The target is an anti-sigma factor antagonist: MPENHVRRGAAEQTGHGAAEARRAPGGATVLPLRGDIDLLTVPALAERLDALTACPSPDLVLDLRPVDFIDCAGLGVLCRARNRTLARRGRLRLVADSPCFLRMLRVTGLSGVFEVHRQLPAACR

The starting antibody Fv, numbered sequentially along each chain: VH: QVQLVQSGAEVKKPGSSVKVSCKASGGSYSDQDISWVRQAPGQGLEYLGWIDADEDKTKYNEKFKGRVTITADKSTSTAYMELSSLRSEDTAVYYCARPDEDVVFDLSFEYWGQGTMVTVSS VL: DVVMTQSPLSLPVTLGQPASISCRSSQSLLNKNGNNLLYWFQQRPGQSPRRLIYKGRLRDSGVPDRFSGSGSGTDFTLKISRVEAEDVGVYYCMQMLKFPHTFGQGTKLEIK

Every structure here, like every gain, loss or tie in binding, is a computational estimate rather than a measurement.

Bearing heavy p.Asp102Thr, the binder is predicted to bind the target less strongly. In the starting design, this CDR-H3 aspartate pairs backbone to backbone with target Arg118, and it both touches and hydrogen-bonds to target Gln119. The threonine mutant cannot be placed reliably on the target, so there are no new contacts to compare. The starting design remains the incumbent, the best so far.

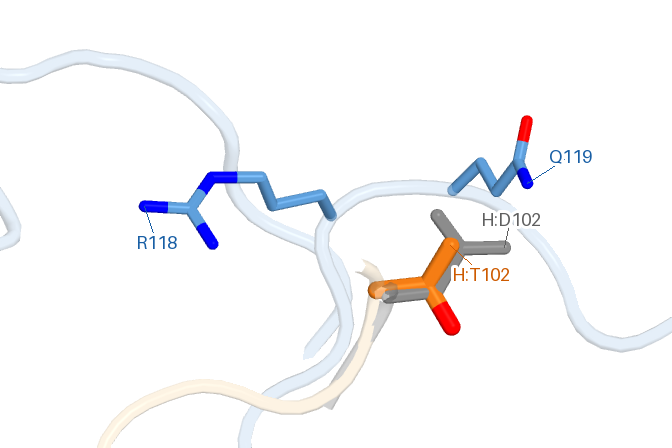
Heavy p.Asp102Thr beside target Arg118 and Gln119, with the old side chain gray, the new one orange and target residues blue. Only one of the repeated predictions is pictured each time, with dashes for its possible hydrogen bonds; the description keeps to bonds found in a majority of the models.

Applied to this binder, heavy p.Ser30Thr is predicted to be roughly neutral. Neither serine nor threonine keeps up a contact with the target from this CDR-H1 position, so the extra methyl group probably has little to act on. The swap is not kept.

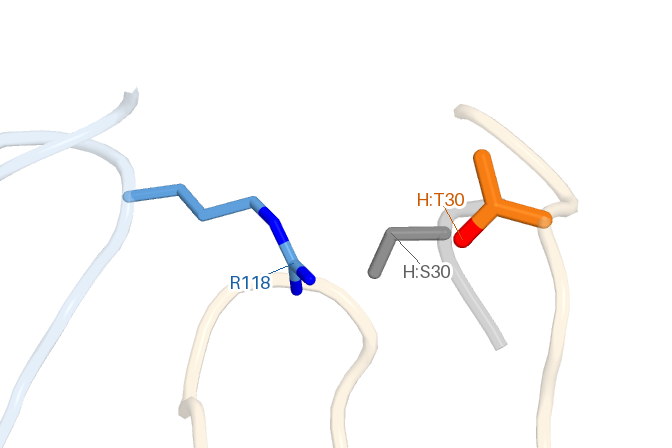
Heavy p.Ser30Thr, shown with target Arg118.

In the mutant combining heavy p.Phe109Ile and heavy p.Glu110Arg, modelled recognition of the target is far better. The contacts do not explain this, since neither CDR-H3 position steadily engages the target before or after. A smaller hydrophobic side chain and a reversed charge might help the loop adopt its binding shape, but that is conjecture, and neither swap can be credited alone. Both go into the new incumbent.

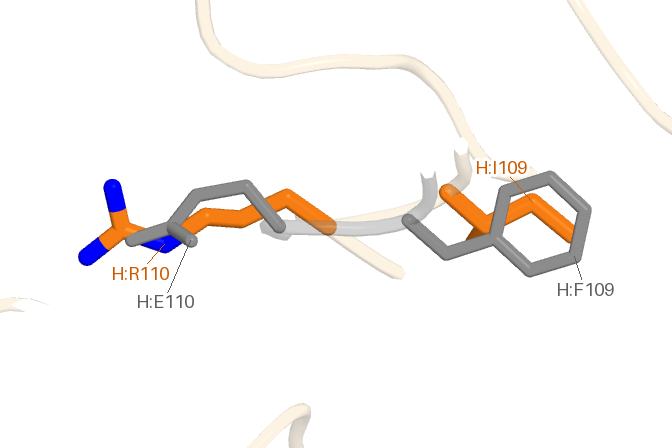
Heavy p.Phe109Ile and p.Glu110Arg, with no target residue near enough to draw.

With heavy p.Asp102Ile, the binder is expected to come out behind the incumbent. Isoleucine preserves the backbone pairing with target Arg118 and rests against target His117 and Gln119, but the hydrogen bond to Gln119 is gone. Hydrophobic contact appears to be a poor substitute for a carboxylate beside this polar stretch of the target. Aspartate stays.

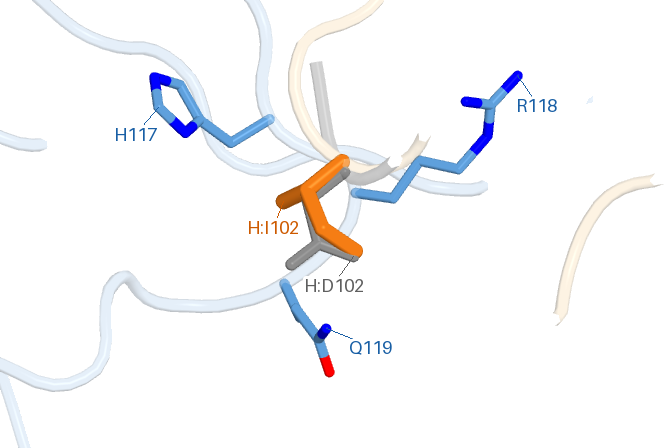
Heavy p.Asp102Ile with target His117, Arg118 and Gln119.

For heavy p.Val104Phe together with light p.Leu58Gln, the computed effect on binding is about nil. The phenylalanine keeps valine's contacts with target Leu102, Val116 and Arg118, including the backbone bond to Val116, and also reaches His117. In CDR-L2, the glutamine lies against target Arg91 as leucine does and adds a hydrogen bond to it. Heavy Asp102 also gains a salt bridge to target Arg118. These additions bring no net benefit, perhaps because burying polar groups or fitting a larger ring has a cost. Neither swap is carried forward.

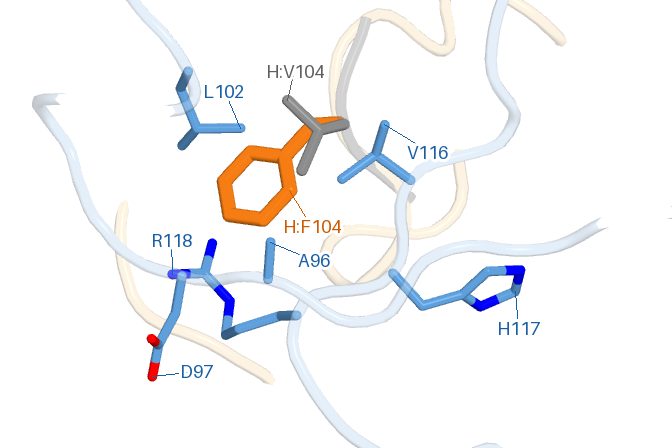
Heavy p.Val104Phe among target residues including Leu102, Val116, His117 and Arg118.

Put light p.Arg57Tyr on the binder, and predicted affinity rises far above the incumbent's. Both side chains hydrogen-bond from CDR-L2 to the backbone of target Gly90, but tyrosine also settles against target Arg89 and Gly90. Nearby, light Arg59 gains a backbone hydrogen bond to target Arg91. A neutral ring plausibly suits this site because it covers the loop without bringing another positive charge close to the target's arginines. This mutant becomes the incumbent.

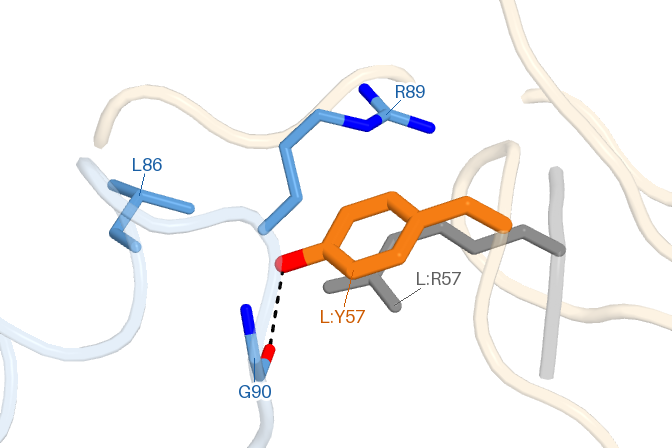
Light p.Arg57Tyr with target Leu86, Arg89 and Gly90.

Bearing heavy p.Asp102Glu, the binder is predicted to hold the target with much the same strength. Glutamate retains the backbone pairing with target Arg118, along with the contact and hydrogen bond to Gln119, although light Tyr54 loses its hydrogen bond to target Arg91. Set beside threonine and isoleucine, this suggests that the carboxylate matters more than the exact length of the side chain. The incumbent keeps its aspartate.

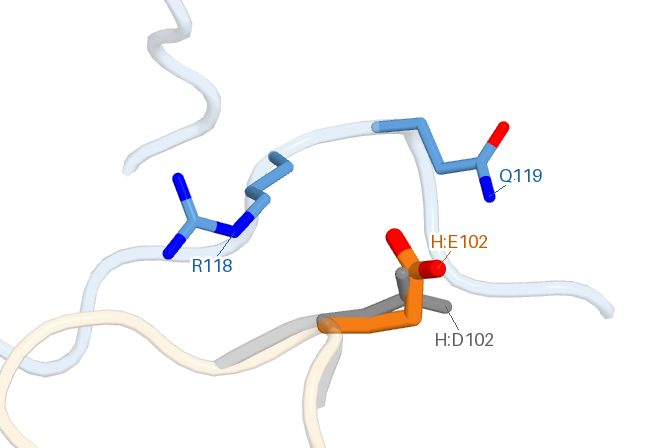
Heavy p.Asp102Glu next to target Arg118 and Gln119.

Applied to the incumbent, light p.Arg59Trp is predicted to be detrimental to binding. The backbone hydrogen bond to target Arg91 survives, and the indole adds contact with that same residue, so the contacts alone do not account for the decline. The ring's bulk or the loss of arginine's charge may be responsible. The swap is dropped.

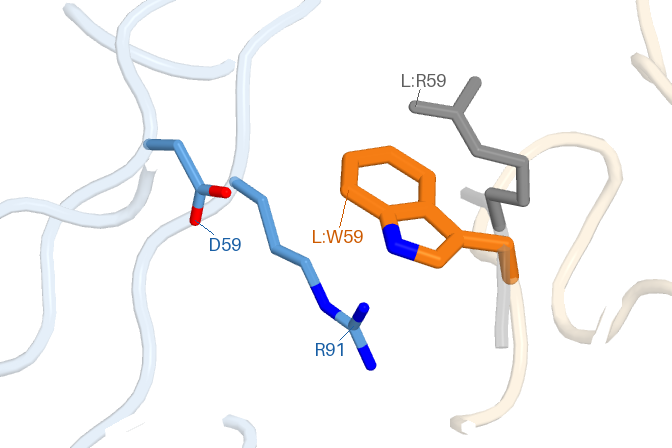
Light p.Arg59Trp with target Asp59 and Arg91.

In the mutant carrying heavy p.Asp102Thr and light p.Tyr57Gln, modelled recognition is far poorer. Threonine holds on to the backbone pairing with target Arg118 but lets go of Gln119. Glutamine only grazes target Gly90, giving up tyrosine's hydrogen bond and its snug fit against Arg89 and Gly90. Two separate patches weaken together, and the share due to each swap is unknown. The incumbent stands.

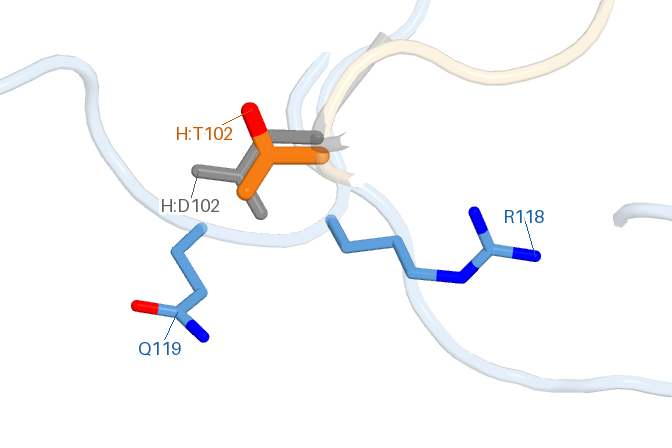
Heavy p.Asp102Thr alongside target Arg118 and Gln119.

With heavy p.Tyr29Phe and heavy p.Asp102Glu, the binder is expected to finish about level with the incumbent. Neither ring at heavy position 29 makes lasting contact with the target in this comparison. Glutamate again keeps the hydrogen bonds to target Arg118 and Gln119, though it sits less closely against the latter, and light Tyr54 again loses its bond to target Arg91. This fits the idea that either acid serves at heavy 102. Neither swap is adopted.

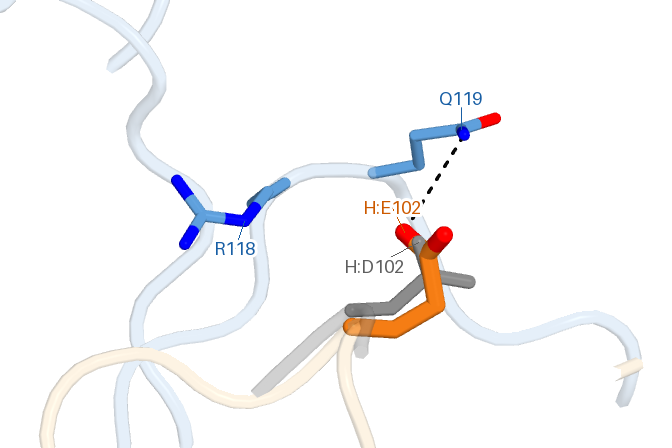
Heavy p.Asp102Glu, drawn with target Arg118 and Gln119.

For heavy p.Val103Tyr, the computed effect on binding is strongly unfavorable. Valine sits against target His117, while tyrosine touches both His117 and Glu115. The wider contact does not itself explain the loss. One possibility is crowding: this residue lies between heavy Asp102 and Val104, both of which pair with the target's backbone, and a large ring may strain that arrangement. Valine is retained.

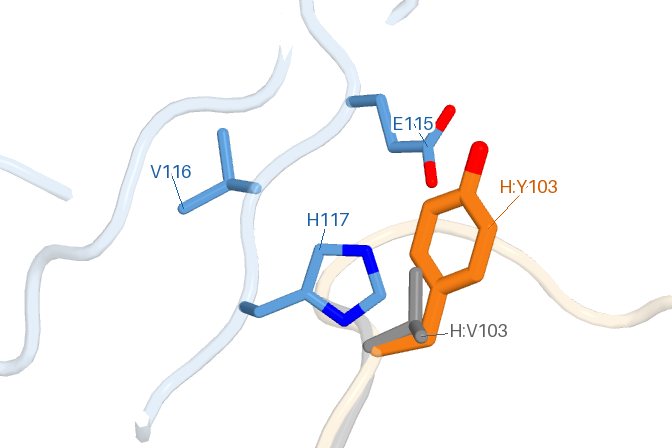
Heavy p.Val103Tyr with target Glu115, Val116 and His117.

Put heavy p.Glu101Pro on the binder, and predicted affinity increases relative to the incumbent. Either residue hydrogen-bonds to target Arg118 through its backbone, so the contact is unchanged. Proline restricts backbone rotation and may hold CDR-H3 closer to its bound shape, at a position where the glutamate side chain has no evident partner on the target. The swap joins the incumbent.

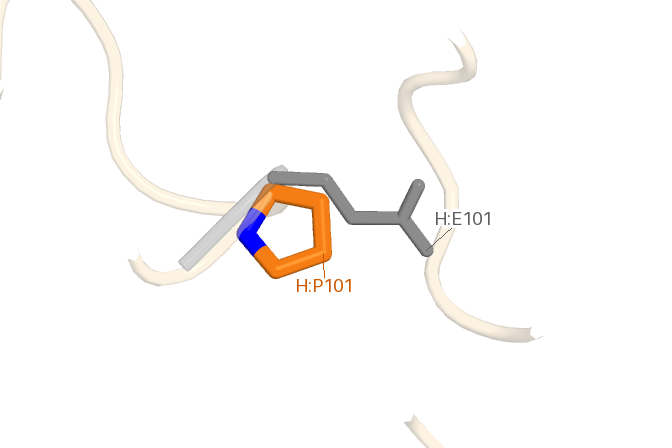
Heavy p.Glu101Pro, with no target residue close enough to be shown.

Bearing light p.Asn33Phe and light p.Tyr57Phe, the binder is predicted to bind with essentially unchanged strength. In CDR-L1, Phe33 keeps the backbone hydrogen bond to target Arg82 and trades asparagine's bond to the Gly112 backbone for close contact with target Gly112 and Val113. Light Phe57, lacking a hydroxyl, loses the bond to target Gly90 but still covers Arg89 and Gly90 and reaches Leu86. Added packing may offset the lost hydrogen bonds, or one swap may offset the other. The incumbent is unchanged.

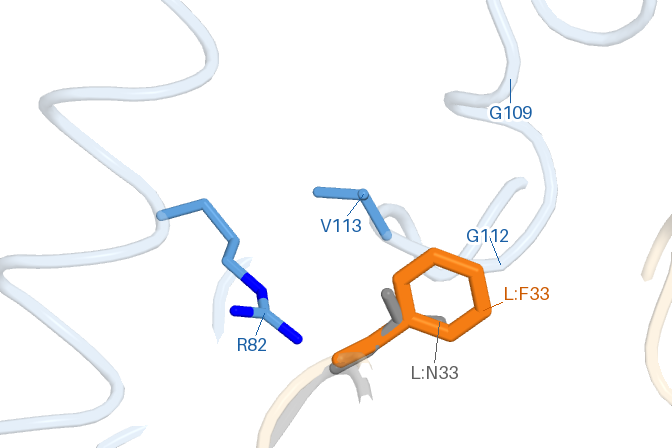
Light p.Asn33Phe with target Arg82, Gly109, Gly112 and Val113.

Applied to the incumbent, heavy p.Ser28Gly is predicted to be about neutral for binding. This CDR-H1 serine only brushes target Arg118 and Gln119, and glycine makes no persistent contact, so there seems to be little to lose. Serine stays.

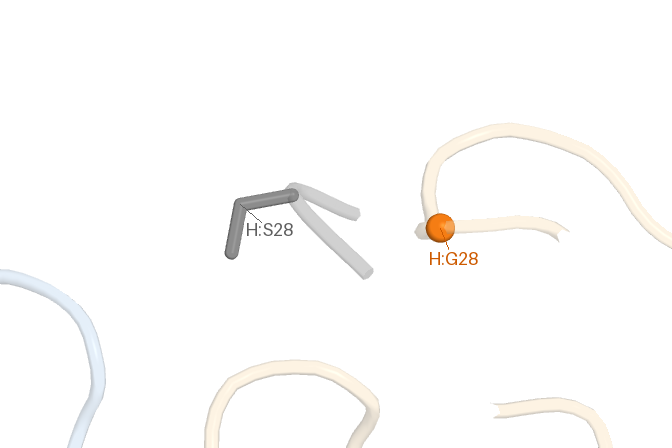
Heavy p.Ser28Gly, with the old binder laid onto the new pose and no target residue near enough to draw.

The best design overall carries heavy p.Glu101Pro, p.Phe109Ile and p.Glu110Arg with light p.Arg57Tyr. Its interface is modelled with confidence, and it is predicted to bind far better than the start.

Its sequence is: VH: QVQLVQSGAEVKKPGSSVKVSCKASGGSYSDQDISWVRQAPGQGLEYLGWIDADEDKTKYNEKFKGRVTITADKSTSTAYMELSSLRSEDTAVYYCARPDPDVVFDLSIRYWGQGTMVTVSS VL: DVVMTQSPLSLPVTLGQPASISCRSSQSLLNKNGNNLLYWFQQRPGQSPRRLIYKGYLRDSGVPDRFSGSGSGTDFTLKISRVEAEDVGVYYCMQMLKFPHTFGQGTKLEIK

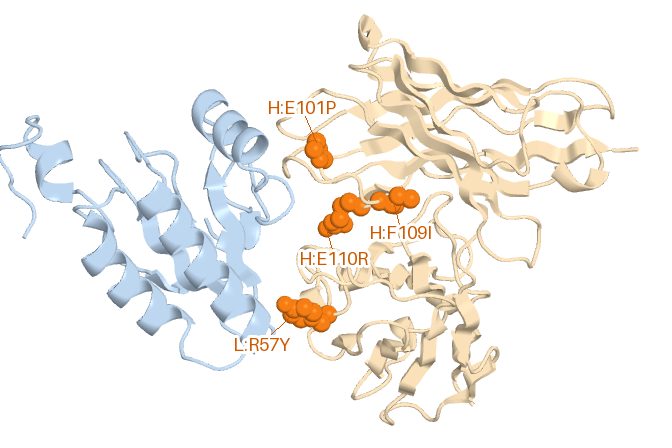
The whole final complex, with the target pale blue, the binder pale orange and side chains that differ from the start as orange spheres.

Against this target, the predictions favor a CDR-H3 whose backbone pairs with target Val116 and Arg118. Along that loop they favor proline at heavy 101, an acid at heavy 102 to hydrogen-bond with target Gln119, and a compact valine at heavy 103 against target His117. Heavy Val104 and Phe105 supply hydrophobic contact around target Leu102, with Phe105 also reaching target Leu105 and Arg106. Heavy Ile109 and Arg110 are favored as a pair despite making no steady contact.

On the light chain, the predictions favor an aromatic ring at position 57 over target Arg89 and Gly90, with tyrosine the best supported. Light Tyr54, Leu58 and Arg59 gather around target Arg91, while light Asn33 links to target Arg82 and Gly112. The small CDR-H1 swaps tried offer little. The choices to avoid are threonine or isoleucine at heavy 102, tyrosine at heavy 103, tryptophan at light 59, and arginine, or possibly glutamine, at light 57.